An arginine on a helix of the target, an SCP2 domain-containing protein from Alphaproteobacteria, meets both chains of our antibody Fv: the heavy chain offers it a salt bridge, while the light chain lies against it and accepts a backbone hydrogen bond. Nothing here has been assayed; the structures and all effects on binding are a model's predictions.

Target: MRERMRDGIAMAQTEKAPAGRQAQAAAQAVDEIETLLKAALTGDMSLGATLKFVHPGVDMLVIDGTKTPNEVHRRDVPADCTIHIDPVLNLNIFQRHIDQNVAFRQGHIRIVGDPTIVARLRPIMARNAGTVSD

Starting design: VH: QVQLVQSGAEVKKPGASVKVSCKGSGYIFIRSYMHWVRQAPGQRLEWIGEILPYNGDARYNQKFKGRVTLTVDISASTAYMELSSLRSEDTAVYYCARQPGTSDYFDIWGQGTLVTVSS VL: DVVMTQSPLSLPVTPGEPASISCRSSQSLYSPVVGTLLNWYLQKPGQSPQLLIYGVSNRYSGVPDRFSGSGSGTDFTLKISRVEAEDVGVYYCMQGLHDPLTFGQGTKVEIK

This is the structural model for those sequences.
Amino acid sequence: MRERMRDGIAMAQTEKAPAGRQAQAAAQAVDEIETLLKAALTGDMSLGATLKFVHPGVDMLVIDGTKTPNEVHRRDVPADCTIHIDPVLNLNIFQRHIDQNVAFRQGHIRIVGDPTIVARLRPIMARNAGTVSD
Amino acid sequence: QVQLVQSGAEVKKPGASVKVSCKGSGYIFIRSYMHWVRQAPGQRLEWIGEILPYNGDARYNQKFKGRVTLTVDISASTAYMELSSLRSEDTAVYYCARQPGTSDYFDIWGQGTLVTVSS
Amino acid sequence: DVVMTQSPLSLPVTPGEPASISCRSSQSLYSPVVGTLLNWYLQKPGQSPQLLIYGVSNRYSGVPDRFSGSGSGTDFTLKISRVEAEDVGVYYCMQGLHDPLTFGQGTKVEIK
């Protein structure tokens, strides 16, 4: 279902390394996302696959959904789905300040691999938490 | 209360550059996108491009590629549009417009900046 | 570029009468990800554009219910059930799906 966004721009923009003050904000965003994921993915519902978020110039985050409970770590491993996304954008999407479908349509997110894995993430987080959906 | 306030009118000669500012207030600047649109006298609105405040990435109408540069200063909540190698047909009112991060529309527009290019 | 074609380009109306503006796109504006990205803006004399309708038929906050939008695919309509003096200006449709984003020619609504 994921459509290609605008030609060319999405790929170039998501790989840009952050500079200075942006680097600190980017690293902090990854820490906050990791906290959100670890809190939301401790239940008995596995993602059933490995999902990787690649953030330009800062740590990636990996959800190993081959385990129950899902494991969240920063080690670069092969994944069934890889999402290339700015870490501040990613945090704002998890916090529901930015709509992921809008961001994807505008070419700010690049997905490699099986995109149906992404669609499974939010239901699992919602089931565990009630507390995360706020 | 949400406002976009643009810099004042400019008169330029062909070949010069112009830089228009757009200061946002009343909202969290990095939770939206900023667009630039122009309107030449008696003509339709024409989209120039979009900038992402959180990282400064931009996308452009290919018509302006190579002549337009969009930038932001997050700490000042201000977006900028610079247009170079000006021609008489670049005479227009230039608008900034906010797209909320949750929506596919422009809800707030700046007051417009008239740029006149004449010999 | 997606061509947006409005009709009529000039629309003189008597106050209290209805008005209807057509907008056609050269390509479908539907995306299964975000829906149909057709918006309507009003530019009153001497003012910046203001949002009226988004996503074909949704009134933006504060827009009177005499404004309504309809359509699908490539054919869209803005209706004003009873035109008031404050409704004069140029109405633009805009597509937000395909780069570059494009506007119609505008429809000038004026009191006759």

Numbering runs sequentially along each chain, and antibody residues are marked heavy or light. That arginine is target Arg105. Nearby, the heavy chain covers the target's helical Val88, Leu89 and Gln106, and its loop residues His97, Asp99 and His108.

Heavy Arg31 in CDR-H1 rests on and hydrogen-bonds to target His97, while heavy Leu52 in CDR-H2 lies against target His108. How does the heavy Arg31Gln/Leu52Val variant bind compared with the start, our baseline?

Prediction: It binds more tightly. Gln31 stays against His97 and hydrogen-bonds to target Asn92, while Val52 only grazes His108. The new bond may help, but neither edit is tested alone. Both enter the baseline.

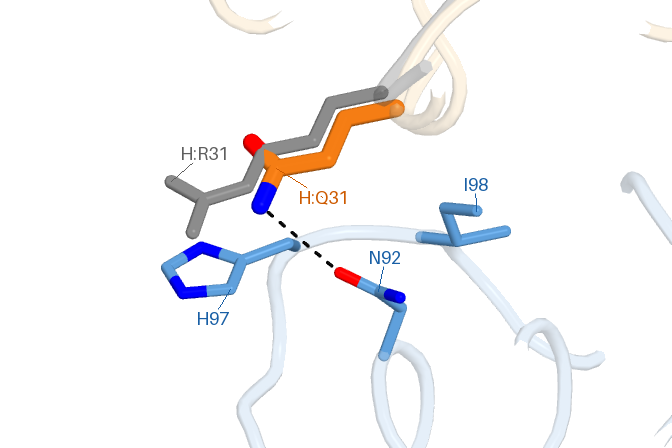
Heavy Arg31Gln beside target Asn92, His97 and Ile98, with the old side chain gray, the new one orange and target residues blue. Dashes in these pictures mark polar contacts in a single prediction; a bond that most other predictions lack is treated as absent in the text.

Heavy Tyr33 leans on target His108, and heavy Glu50 hydrogen-bonds to target Gln106. So if I introduce heavy Tyr33Leu/Glu50Tyr, does binding go down?

Prediction: Yes, it drops sharply. No reliable pose emerges, so there are no new contacts to read. Removing one ring and putting another in place of a carboxylate may spoil the fit here.

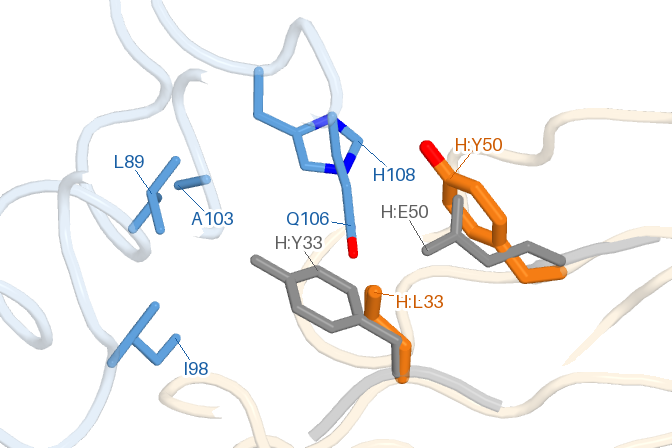
Heavy Tyr33Leu/Glu50Tyr laid onto the baseline pose, near target Gln106 and His108.

Heavy Tyr54 in CDR-H2 spreads across target Asp86, Val88, Leu89 and Ile98, and heavy Tyr33 still meets target His108. Could you say how heavy Tyr33Ser/Tyr54Ala fares against the baseline?

Prediction: It fares far worse. The model cannot place the antibody with confidence. Such small side chains probably leave bare much of the surface the rings cover.

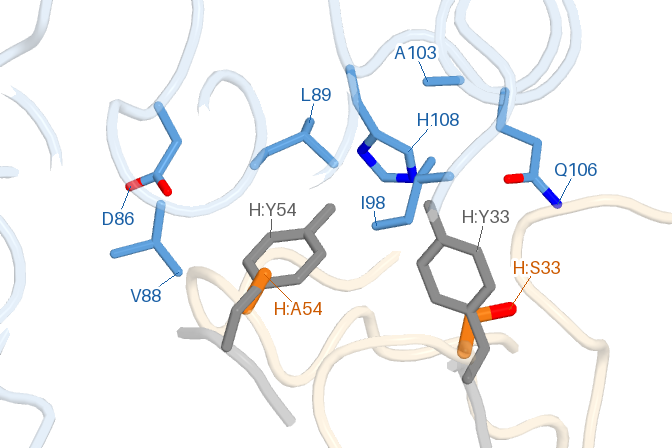
Heavy Tyr33Ser/Tyr54Ala with target Asp86, Val88, Leu89, Ile98 and His108.

Heavy Asn55 just brushes target Asp86. Briefly: heavy Asn55Glu and binding?

Prediction: The edit impairs it. Glu55 presses against Asp86, and although the heavy chain gains contacts with target Gln106 and His108, light Val33 leaves target Phe104. Bringing negative charges together plausibly outweighs the gains.

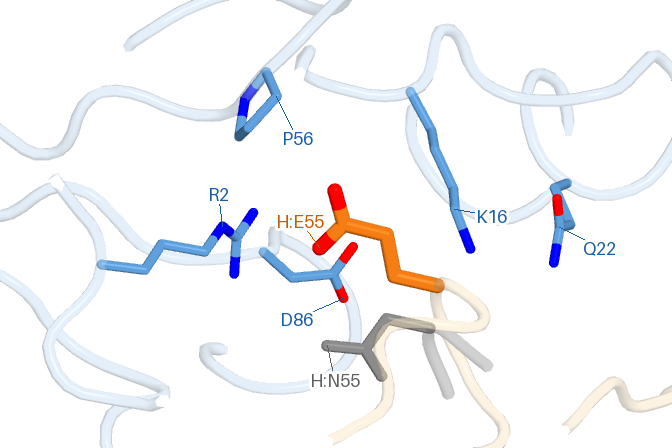
Heavy Asn55Glu with target Asp86, Arg2 and Lys16.

Heavy Val52 hardly reaches target His108, and heavy Tyr54 covers the patch around target Val88. How does the heavy Val52Leu/Tyr54Gln variant bind compared with the baseline?

Prediction: It binds more tightly. The restored Leu52 contacts target Leu89 and His108, while Gln54 keeps only Val88. Heavy Tyr33 gains target Val102, heavy Glu50 moves its hydrogen bond from target Gln106 to His108, and the backbone of heavy Ile30 takes over target Asn92 from heavy Gln31. Leucine may fill its space better beside a smaller neighbor, though the credit belongs to the pair. Both edits carry forward.

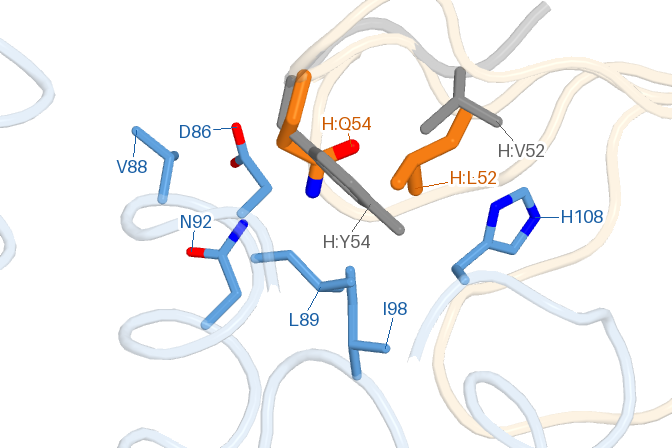
Heavy Val52Leu/Tyr54Gln with target Val88, Leu89, Asn92 and His108.

Light Gly96 in CDR-L3 hydrogen-bonds to target Arg105 through its backbone. So if I introduce light Gly96Asn, does binding go down?

Prediction: No, it holds about steady. Asn96 makes the same bond, which presumably needs no help from the side chain. The baseline keeps glycine.

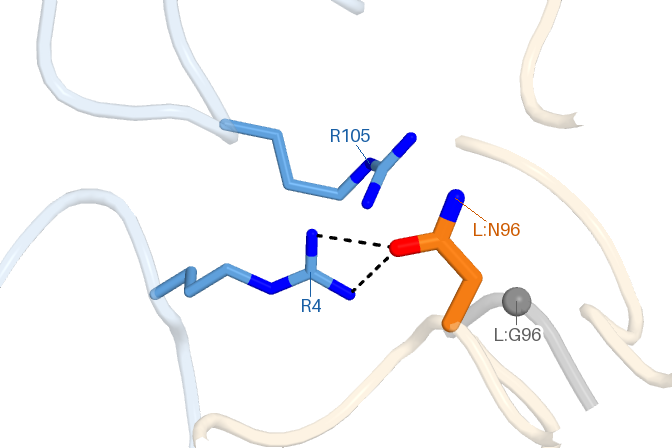
Light Gly96Asn with target Arg4 and Arg105.

Heavy Gln31 now rests on target His97, while heavy Ala58 has no lasting contact with the target. How does heavy Gln31Asn/Ala58Ile fare against the baseline?

Prediction: It fares far worse. Without a dependable pose, contacts cannot explain why. Asparagine might fall short of the target, or isoleucine might disturb CDR-H2.

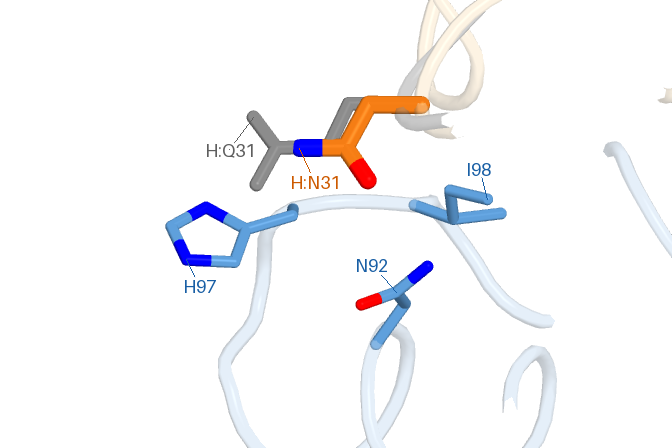
Heavy Gln31Asn laid onto the baseline pose, beside target Asn92, His97 and Ile98.

Heavy Asp57 forms a salt bridge with target Arg6, and both touches and hydrogen-bonds to target His108. Heavy Arg59 lies along target Gln106. Briefly: heavy Asp57Ser/Arg59Phe and binding?

Prediction: The pair impairs it severely. The antibody adopts a different pose, in which Phe59 still meets Gln106 but Ser57 finds no steady partner. Losing the aspartate's polar contacts is a plausible cause, though the phenylalanine may contribute.

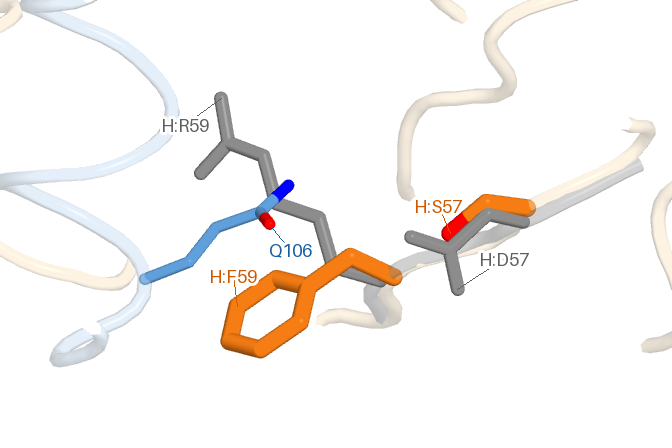
Heavy Asp57Ser/Arg59Phe near target Gln106, with the baseline antibody laid onto the variant's pose.

Heavy Gly101 in CDR-H3 hydrogen-bonds to target Asp99, backbone to backbone. The antibody's own light Asp99 makes no consistent target contact. How does the heavy Gly101Ala/light Asp99Tyr variant bind compared with the baseline?

Prediction: It binds far more weakly. No convincing pose appears. Even a methyl group could obstruct such a close approach of backbones, but the light edit may also matter.

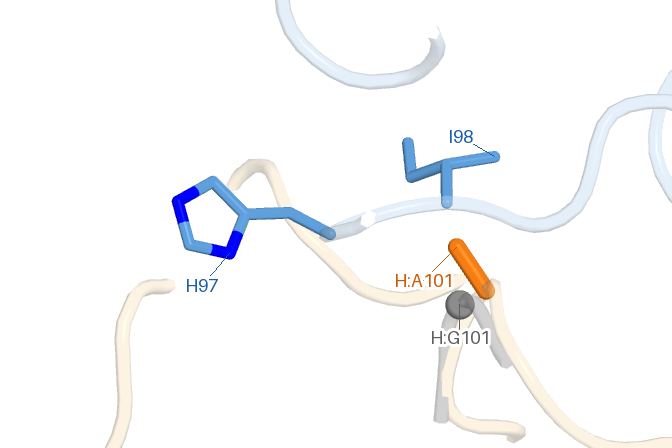
Heavy Gly101Ala laid onto the baseline pose, beside target His97 and Ile98.

Heavy Gln54 sits on target Val88, and heavy Thr102 on target His97. So if I introduce heavy Gln54Phe/Thr102Ser, does binding go down?

Prediction: Yes, it drops steeply. Phe54 reaches target Val88 and Leu89, but Ser102 only skims target His97 and Asp99. The pose shifts, parting heavy Ile30 from target Asn92, heavy Tyr33 from target Val102, and heavy Leu52 from Leu89. The ring may displace its neighbors, or threonine's methyl group may be needed to seat CDR-H3.

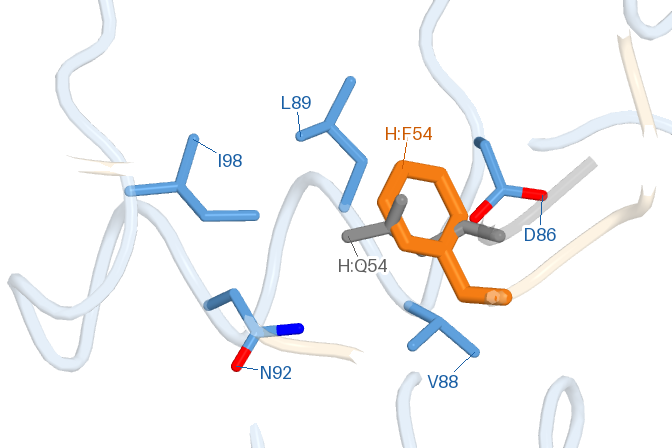
Heavy Gln54Phe with target Val88, Leu89 and Asn92.

Heavy Leu52 spans target Leu89 and His108. Could you tell me how heavy Leu52Thr fares against the baseline?

Prediction: It fares far worse. Thr52 hydrogen-bonds to His108 but gives up the leucine's packing. Heavy Asp57 also loses His108, and target Val102 passes from heavy Tyr33 to heavy Asp104. Since the similarly sized valine serves in an earlier baseline, the likely trouble is a polar hydroxyl in a greasy spot as well as shorter reach.

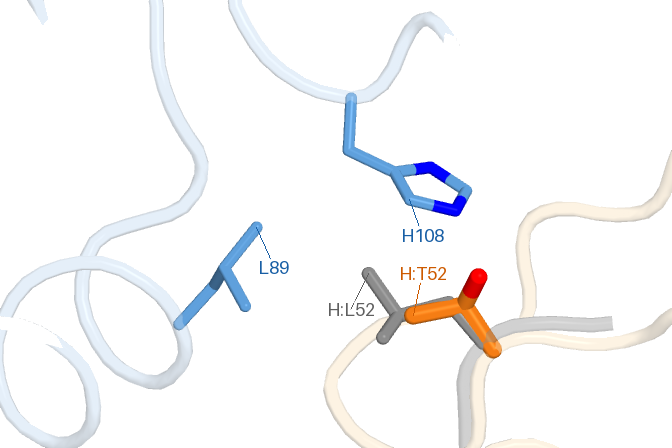
Heavy Leu52Thr with target Leu89 and His108.

Light Val33 in CDR-L1 touches target Asn101, and heavy Gly101 has its backbone bond to target Asp99. Briefly: heavy Gly101Arg/light Val33Tyr and binding?

Prediction: The pair impairs it greatly. The model settles on no trustworthy arrangement. Both edits add bulk at points of contact, so crowding at either is a reasonable guess.

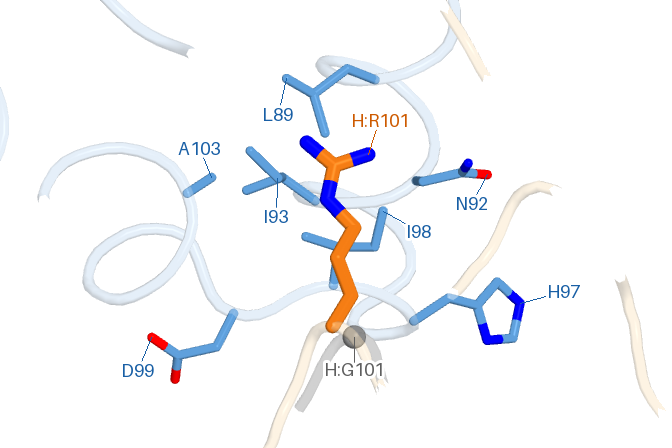
Heavy Gly101Arg laid onto the baseline pose, among target Asn92, His97, Ile98 and Asp99.

Heavy His35 has no stable contact with the target, while light Val33 remains against target Asn101. How does the heavy His35Ser/light Val33Ser variant bind compared with the baseline?

Prediction: It binds much more weakly. The pose is too uncertain to interpret. The histidine may support the heavy loops from beneath, or the valine's nonpolar contact may be missed.

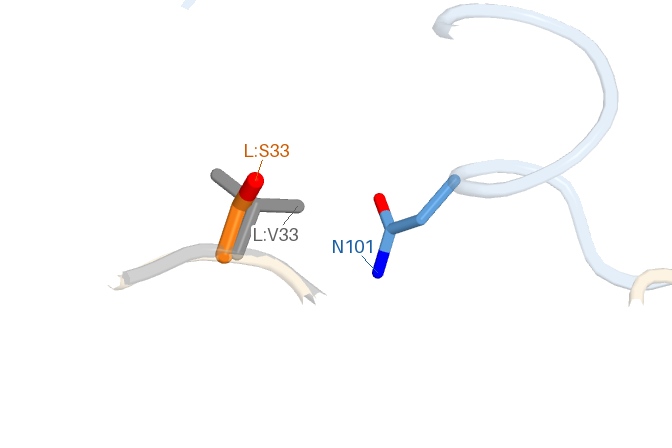
Light Val33Ser laid onto the baseline pose, beside target Asn101.

Return to heavy Gln54, lying against target Val88. If I introduce heavy Gln54Ile, does binding go down?

Prediction: No, it goes up. Ile54 covers both Val88 and target Leu89, and the hydrogen bond to target Asn92 returns from heavy Ile30 to heavy Gln31. A compact, branched hydrocarbon probably suits this nonpolar stretch of helix. Phenylalanine reaches the same residues in its variant, but here heavy Leu52 also keeps hold of Leu89. The edit joins the baseline.

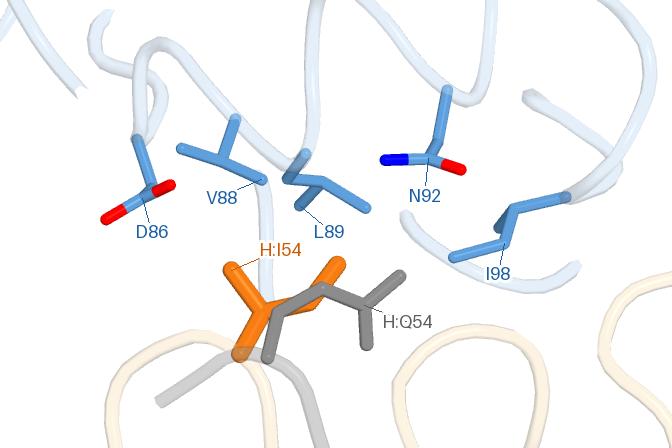
Heavy Gln54Ile with target Val88, Leu89 and Asn92.

Light Leu37 lies against target Arg105, which light Leu97 scarcely reaches. How does light Leu37Val/Leu97Asp fare against the baseline?

Prediction: It fares about equally. The pose shifts, Val37 loses the target, and Asp97 bonds to Arg105 through its backbone. The arginine's salt bridge switches from heavy Asp104 to light Asp99, while light Val33 and Val34 gain target Phe104 and Val102, respectively. Gains and losses seem to cancel, and the baseline stays.

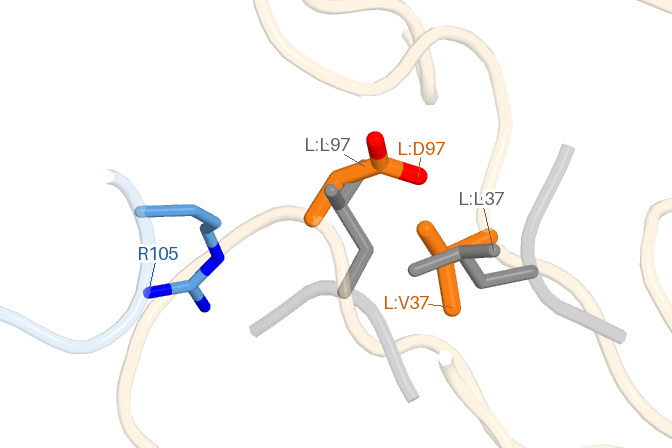
Light Leu37Val/Leu97Asp with target Arg105.

Heavy Gly101 still pairs its backbone with that of target Asp99. Briefly: heavy Gly101Glu and binding?

Prediction: The edit impairs it severely. No credible pose results, and this time the glycine is changed alone. Repulsion from Asp99 may contribute, but the alanine and arginine variants also fare badly, albeit with partner edits. Lack of room, or a backbone shape that favors glycine, would fit them all.

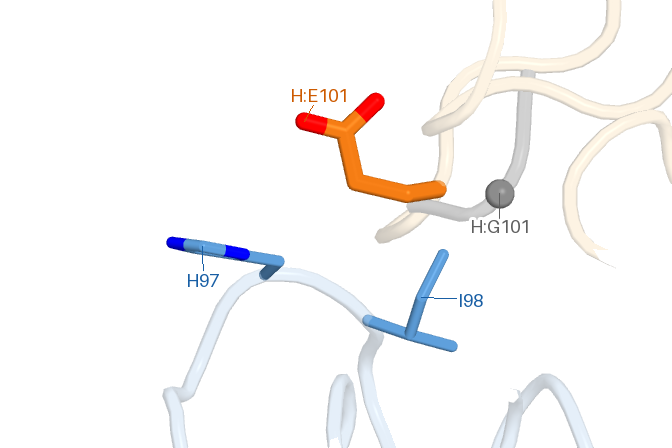
Heavy Gly101Glu with target His97 and Ile98.

The best design overall is the starting antibody with heavy Arg31Gln/Tyr54Ile, and it is predicted to bind far better than the start. Heavy position 52 is back to leucine, and the light chain is unchanged.

Final design: VH: QVQLVQSGAEVKKPGASVKVSCKGSGYIFIQSYMHWVRQAPGQRLEWIGEILPINGDARYNQKFKGRVTLTVDISASTAYMELSSLRSEDTAVYYCARQPGTSDYFDIWGQGTLVTVSS VL: DVVMTQSPLSLPVTPGEPASISCRSSQSLYSPVVGTLLNWYLQKPGQSPQLLIYGVSNRYSGVPDRFSGSGSGTDFTLKISRVEAEDVGVYYCMQGLHDPLTFGQGTKVEIK

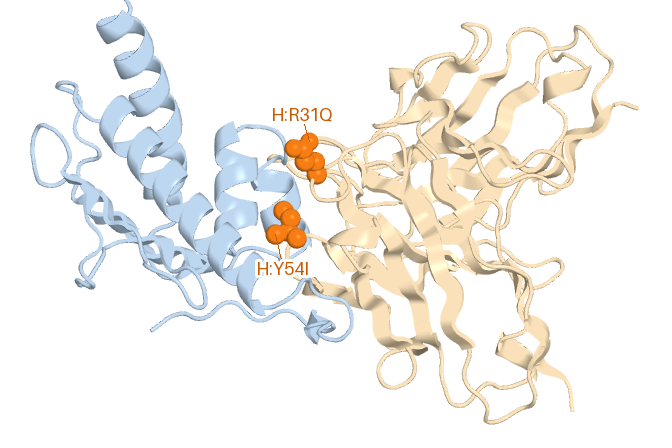
The whole final complex, with the target pale blue, the antibody pale orange and the side chains that differ from the start as orange spheres.

So what does this target want? The predictions favor aliphatic side chains over target Val88, Leu89 and His108: isoleucine at heavy 54 and leucine at heavy 52. They favor glycine at heavy 101, its backbone bonded to target Asp99. Each of these choices is supported by an edit made alone.

On the less direct evidence of paired edits, they favor glutamine at heavy 31 for target Asn92 and His97, and keeping aromatic heavy Tyr33 and acidic heavy Glu50 and Asp57 around target His108. Target Arg105 takes a salt bridge from heavy Asp104, packing from light Leu37 and a backbone bond from light Gly96, though it appears to accept other partners.

The predictions argue against any side chain at heavy 101, a small polar residue at heavy 52, a negative charge at heavy 55 beside target Asp86, and stripping the heavy chain's contact tyrosines down to very small residues.